# Mutating a minibinder against a bacterial TIR domain-containing protein

The target was a bacterial TIR domain-containing protein.

Target sequence: MAYSGVRRKVFISHYGVDRDAVRSFIDKWSSVFIAKEIGVYDEADFIDSNDSDYVMTRIRQDYLSDSTITIVLMGTCTHSRRYIDWEIKSSLRQGSYTPNGLIGIVLPNVKEAPHIPERFAANFSKTEDCYAQYHWAPTSEEQLGRWIEEAFESRTKKAYLINNSQTMWKYNRKCKHCGYTH

Starting minibinder sequence: MTLEDFIKDMSEFQAEAYRFYYENGAEAFKQYMRDNPSGEEDFLVYEALLDDIQDDDEFKRLLQ

Backbone model:
């Protein structure tokens, strides 16, 4: 049955090596949400910046834009990428911003359980109430739609649970799967 | 819809988990998870998978 709920505007956070799987995900589920196109960051534009507020403002303005939900599409080495840390940190900012709802979804191109980005893990628990959701690939449009609506509601109902206190990552880190820093 | 139709677009890992659950049931799946740890953060990801399987109404219809 075709999805008939509200199509929320979703920012897709991903590692560039997973681009083909990410495009397939967006194409498959495009009836459920409006995907914000993700530009590739020019690392030179940010490589020497130590001003966390500047970087977070740039990401909010240029990439998150008018989205209300961030979906982190989890590939094998996604956890090691500083851009993912930056996008999550910007998504979870409060004060003059309503934070984006936060969902992690495992990409179908993985061979084993992926490692979780550190800032995402700070917001996800199976033993306590928490701000983020973590899921494997959806099996229906309605299931994905419910996840997105729950994340949308969390923006105001669960914002007090957000843990965004970790320092912004300065560098990419070693991928725990392959053992290299890419 | 067959099991293979249901899981055809999943990653191999997710598909194997769904097939295992289908063939062996929830209690066997929970024991398998406990017997095959891949790390603390990976175990949390396995728990999330179990919850997704148990909350999947379409998959539950296949279990009949």
């Amino acid at each position: 049955m075709a999805y008939s709920g509200v199509r929320r505007k979703v920012f897709i956070s991903h590692y560039g090596v997973d681009r083909d799987a990410v495009r397939s995900f967006i194409d498959k589920w495009s009836s459920v949400f409006i995907a914000k196109e993700i530009g590739v960051y020019d690392e030179a534009d940010f490589i020497d910046s130590n001003d966390s507020d500047y970087v977070m403002t740039r990401i909010r303005q240029d990439y998150l834009s008018d989205s209300t939900i961030t979906i982190v599409l989890m590939g094998t080495c996604t956890h090691s990428r500083r851009y993912i840390d930056w996008e999550i940190k910007s998504s979870l900012r409060q004060g003059s911003y309503t934070p984006n709802g936060l969902i992690g979804i495992v990409l179908p191109n993985v061979k084993e359980a992926p490692h979780i980005p550190e800032r995402f893990a700070a917001n996800f628990s199976k033993t306590e109430d928490c701000y983020a959701q973590y899921h494997w690939a959806p099996t229906s449009e309605e299931q994905l739609g419910r996840w997105i609506e729950e994340a949308f509601e969390s923006r105001t109902k669960k914002a007090y649970l957000i843990n965004n206190s970790q320092t912004m990552w300065k560098y990419n880190r070693k991928c725990k799967h392959c053992g290299y820093t890419h | 819809m067959t099991l293979e139709d249901f899981i055809k677009d999943m990653s191999e890992f997710q598909a194997e988990a769904y097939r295992f659950y289908y063939e062996n049931g929830a209690e066997a799946f929970k024991q398998y998870m406990r017997d095959n740890p891949s790390g603390e953060e990976d175990f949390l990801v396995y728990e999330a998978l179990l919850d997704d399987i148990q909350d999947d109404d379409e998959f539950k219809r296949l279990l009949q």

Every structure and outcome here was a computed prediction, not a laboratory measurement.

## 1. E12Y

Once E12Y was made in the starting binder, the predicted interaction with the target was severely undermined. E12, in helix 2, had only grazed target V110, and the tyrosine mutant could not be placed reliably on the target. So slight a contact did not explain so large a loss. The starting design remained the running best.

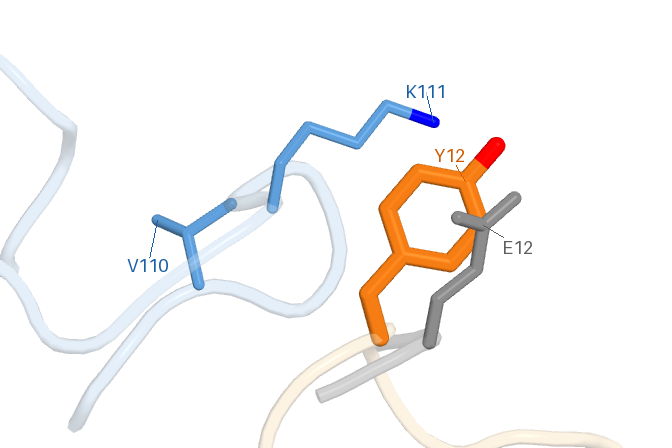
E12Y laid onto the earlier design's pose, with the old side chain in gray, the new one in orange, and target V110 and K111 in blue. Here and below, any dashes link polar atoms that lie close in one sampled model; some don't hold up in repeat predictions, and the text doesn't count them.

## 2. L49F

When the binder underwent L49F, its complex was predicted to form far less readily. Both leucine and phenylalanine rested against target W136 from helix 4. Elsewhere, however, binder D9 lost its salt bridge to target K28, and binder S11 and Q14 stopped packing against target V110 and A137, respectively. The larger ring may have wedged the surfaces apart.

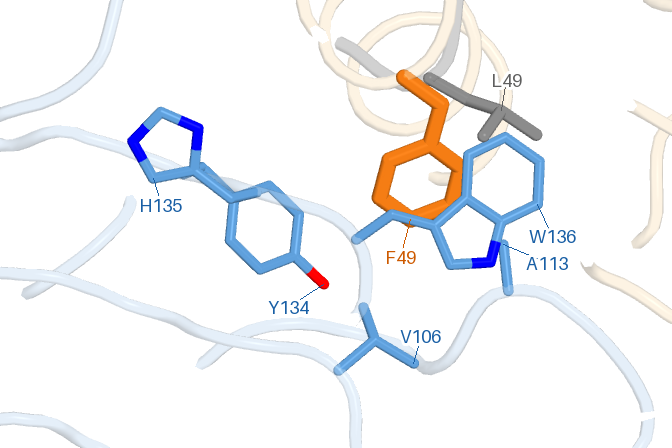
L49F with target V106, A113, Y134, H135 and W136.

## 3. A48V

Against the running best, the A48V mutant won on predicted affinity. Alanine at this helix 4 position had reached only target Y134, whereas valine met F124 and H135 as well. Its branched, nonpolar side chain probably filled spare room among these rings. That apparently outweighed the packing lost between binder S11, F13 and E41 and target V110, A113 and H115, respectively. A48V was carried forward.

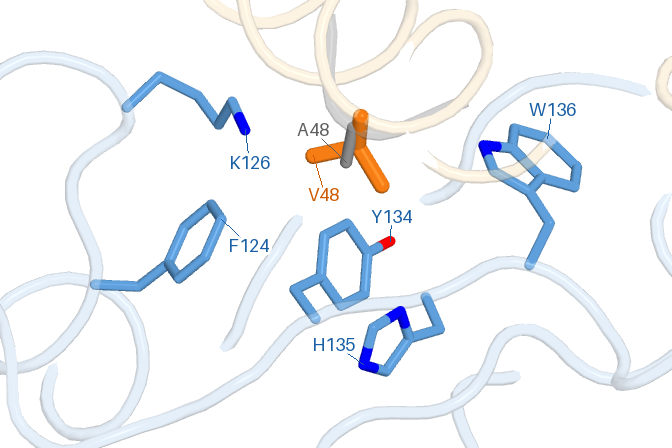
A48V with target F124, K126, Y134, H135 and W136.

## 4. F13E

The prediction for F13E was greatly impaired binding. In helix 2, F13 had lain against target W136; with glutamate, no dependable arrangement of the complex emerged. The mutation likely removed a useful contact between aromatic rings while introducing a charge that was costly to shield from water.

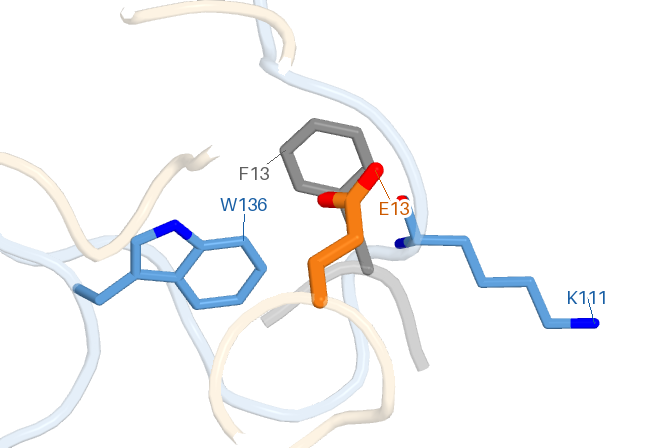
F13E with target K111 and W136.

## 5. A26E

Applied to the running best, A26E was predicted to be about neutral for binding. Neither residue made a lasting target contact from this position in helix 3, which probably explained why the charge was tolerated. Binder V48 picked up a contact with target W136 without a clear benefit, and the mutation was not kept.

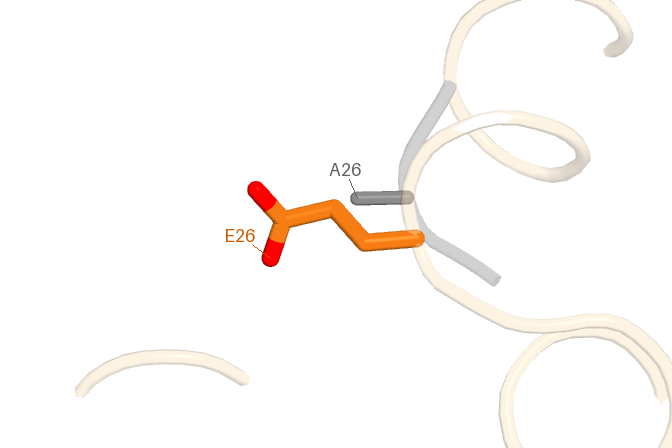
A26E, with no target residue near enough to be drawn.

## 6. L49Y

On evaluation, the L49Y mutant was expected to bind much more weakly than the running best. Leucine had sat against target W136, but tyrosine left the binding mode uncertain. Taken with L49F, this suggested that the site suited an aliphatic side chain and had little room for a rigid ring, with or without a hydroxyl.

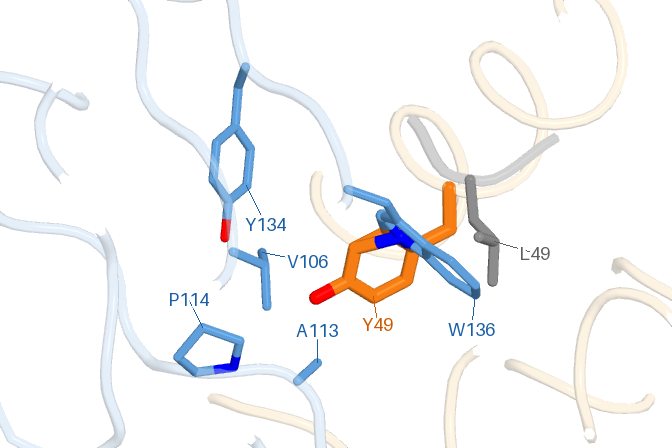
L49Y with target V106, A113, P114, Y134 and W136.

## 7. D52Y

Once D52Y was made, the modelled interaction was sharply weakened. From helix 4, D52 had packed against target H135 and hydrogen-bonded both to that residue and to the backbone of target W136. The mutant had no trustworthy docked structure. A compact carboxylate can accept closely spaced hydrogen bonds, an arrangement that the much longer tyrosine presumably could not reproduce.

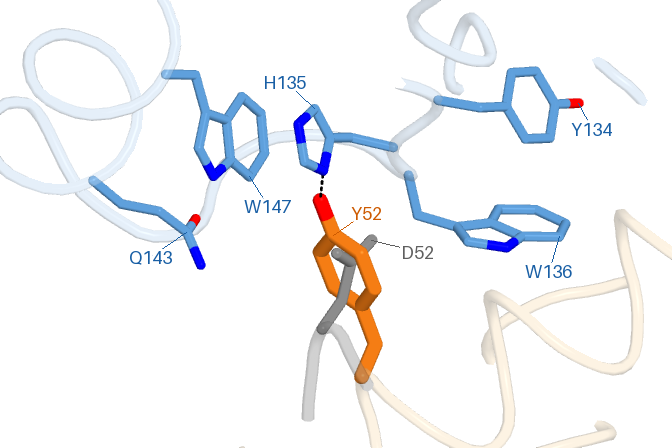
D52Y with target Y134, H135, W136, Q143 and W147.

## 8. E47L

With E47L in the binder, the complex was expected to form less readily. Glutamate and leucine both leaned on target K126 from helix 4, so the contacts alone did not account for the decline. One plausible cause was the loss of attraction between the acid and the positive lysine, which can act even without a salt bridge.

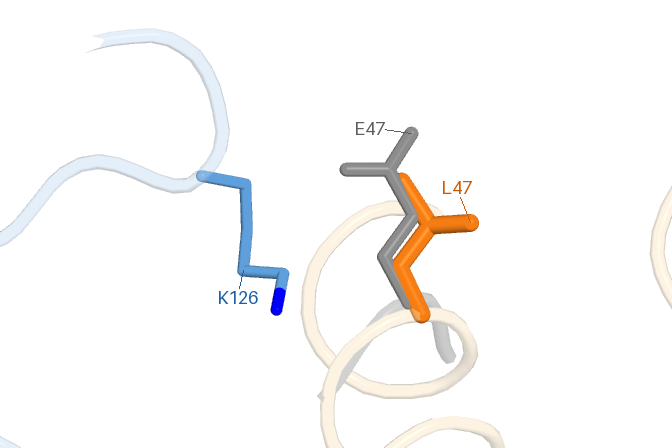
E47L with target K126.

## 9. D56E

Compared with the running best, the D56E mutant lost heavily on computed affinity. D56, in the loop after helix 4, had touched and hydrogen-bonded to target T139, while glutamate held no persistent contact. Since the charge was unchanged, the extra methylene probably carried the carboxylate out of position. Contacts also shifted elsewhere: binder Q14 stopped packing against target A137, and gains such as a hydrogen bond from the binder's V45 backbone to target W136 did not compensate.

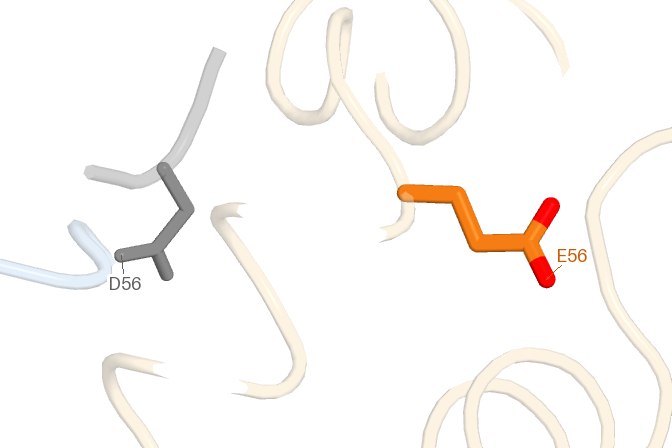
D56E, with the old binder laid onto the new pose and no target residue close enough to be drawn.

## 10. S11M

For S11M, the prediction was badly impaired binding. The small serine in the loop before helix 2 had nestled against target P108; methionine instead reached target V106, V110 and W136. Meanwhile, binder D9 lost its salt bridge to target K28, and binder Q14 its packing against target A137. Accommodating the long side chain may have displaced its neighbors, so that richer local packing came at the expense of the wider interface.

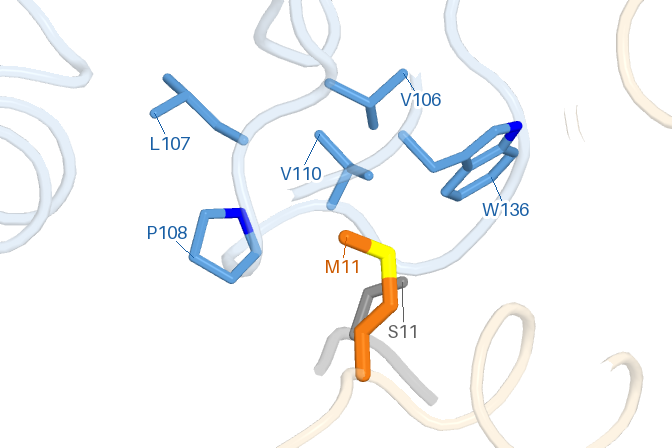
S11M with target V106, L107, P108, V110 and W136.

## 11. M10S

Introduced into the running best, M10S strongly disfavored predicted binding. This loop methionine had only brushed target P108 and T139, and serine kept no regular contact. Binder Q14 again lost its packing against target A137, although the binder's V45 backbone gained a hydrogen bond to target W136. Direct contacts explained little here; the bulk of M10 may have supported the binder's own loop.

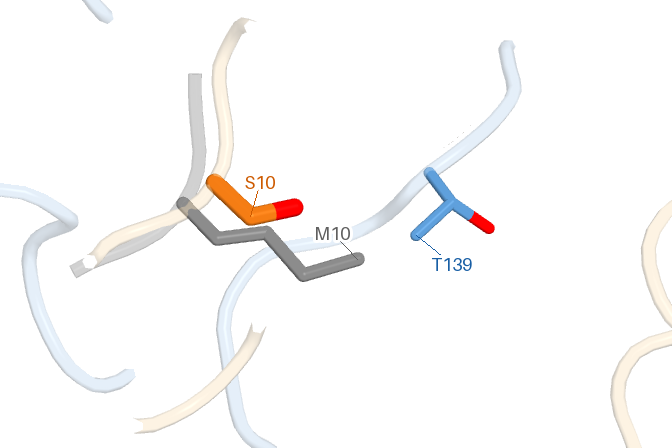
M10S with target T139.

## 12. D55Y

When evaluated, the D55Y mutant was predicted to bind more weakly than the running best. At the end of helix 4, D55 had formed a salt bridge with target R146 and hydrogen-bonded to it through the binder backbone. Tyrosine made only glancing contact with that arginine. Losing the charge pair was the likeliest cost.

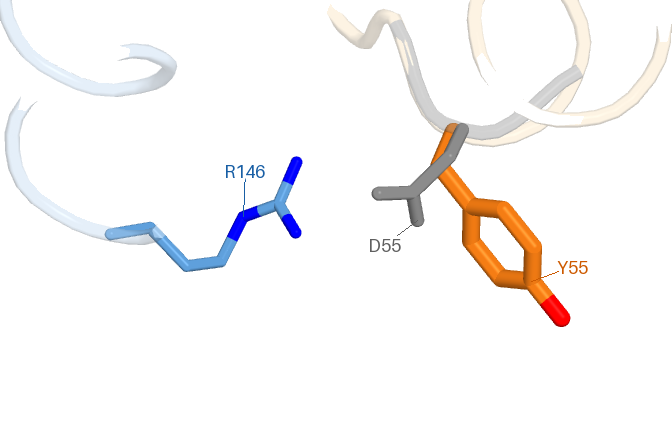
D55Y with target R146.

## 13. E41D

Once E41D was made, the computed interaction stayed much as in the running best. E41, in helix 4, had hydrogen-bonded to target H115, which the shorter aspartate scarcely reached. That bond therefore seemed to contribute little, at least while the negative charge remained. The mutation was not carried forward.

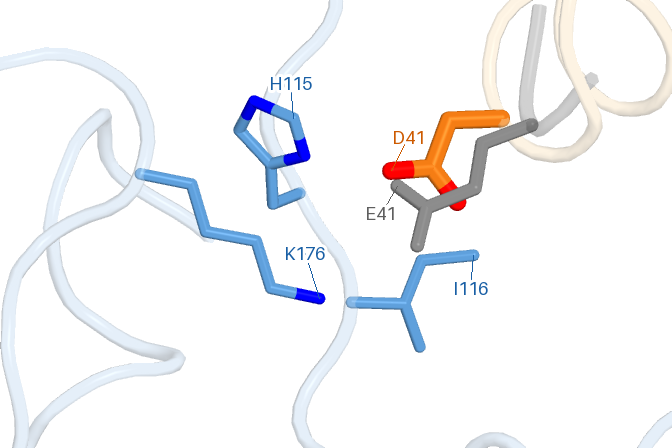
E41D with target H115, I116 and K176.

## 14. D56S

When the binder underwent D56S, its complex was predicted to form more readily. Serine preserved the loop's hydrogen bond and packing with target T139. Binder D55 also gained a hydrogen bond to target Q143, while binder E41 lost its bond to target H115. Read alongside D56E, this suggested that position 56 needed a short hydrogen-bonding group and did not need a charge. D56S joined A48V in the running best.

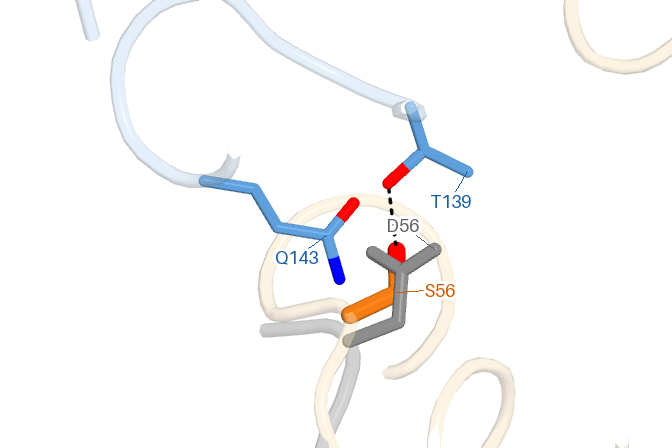
D56S with target T139 and Q143.

## 15. M10F

Against the running best, the M10F mutant roughly tied on predicted affinity. Where methionine had skimmed target P108 and T139, phenylalanine settled against target A137, and binder E41 regained its hydrogen bond to target H115. The contrast with M10S implied that this loop position needed hydrophobic bulk but tolerated different shapes. M10 was retained.

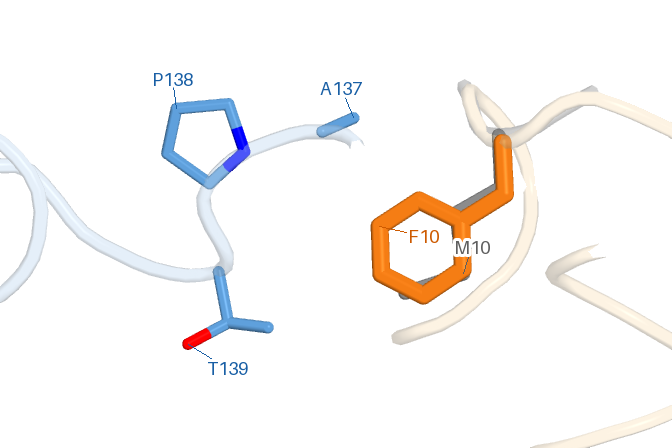
M10F with target A137, P138 and T139.

## 16. Q14Y

Modelling of Q14Y indicated much poorer binding to the target. From helix 2, Q14 had packed against target W136 and A137 and hydrogen-bonded to the A137 backbone. With tyrosine, the binder found no convincing placement. The ring was probably too bulky for the site and unable to mimic the amide's bond to the main chain.

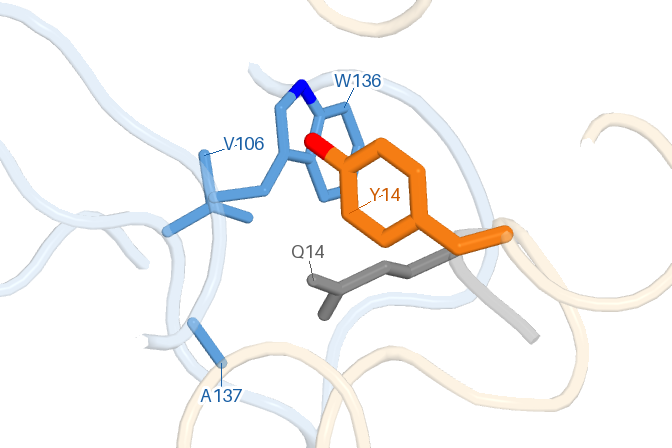
Q14Y laid onto the earlier design's pose, with target V106, W136 and A137.

## 17. V45E

Applied to the running best, V45E favored binding in the prediction. Valine in helix 4 had touched target A113 and W136. Glutamate kept those contacts, extended to target Y134, and hydrogen-bonded to both Y134 and W136; binder F13 also regained its contact with target A113. Tyrosine and tryptophan carry hydrogen-bond donors on their rings, so glutamate plausibly satisfied these with its carboxylate while its methylenes maintained the packing. V45E was kept.

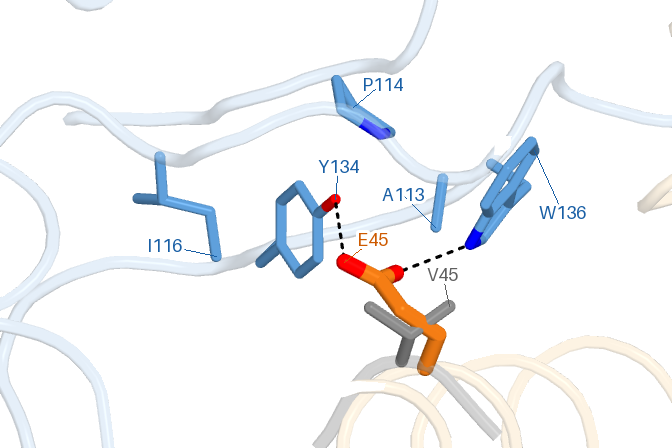
V45E with target A113, P114, I116, Y134 and W136.

## The final design and what this target wanted

The overall best design combined A48V, D56S and V45E. Its predicted binding was far better than that of the starting binder, and its interface was modelled with confidence.

Final sequence: MTLEDFIKDMSEFQAEAYRFYYENGAEAFKQYMRDNPSGEEDFLEYEVLLDDIQDSDEFKRLLQ

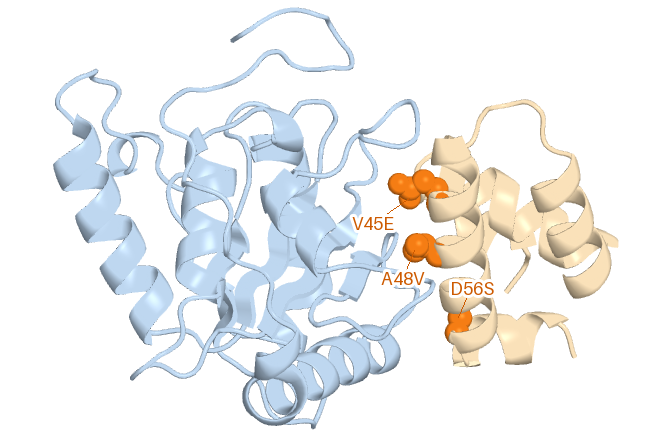
The whole final complex, with the target in pale blue, the binder in pale orange, and the side chains changed by V45E, A48V and D56S as orange spheres.

The predictions favored a binder that fitted closely around target Y134, H135, W136 and A137, using helices 2 and 4. For nonpolar packing, they preferred an aromatic ring at binder position 13, leucine at 49, and valine over alanine at 48. For hydrogen bonding along the same stretch, they preferred binder Q14 and D52, which engaged the target backbone, and E45, which paired with target Y134 and W136.

Around this center, the favored binder kept acids near the target's basic residues: E47 and D51 by K126, D55 by R146, and D9 by K28, although D9 and D51 were never mutated. Its loops did best with a small serine at 11, hydrophobic bulk at 10, and a short, neutral hydrogen-bonding residue at 56 facing target T139. Binder positions 26 and 41 tolerated the substitutions tried.

The predictions argued against aromatic replacements at binder positions 12, 14, 49, 52 and 55, a negative charge at 13, loss of the acid at 47, a small polar residue at 10, and longer side chains at 11 or 56. Added size was favored only at 45 and 48, where the new side chain kept its existing target partners and reached further ones.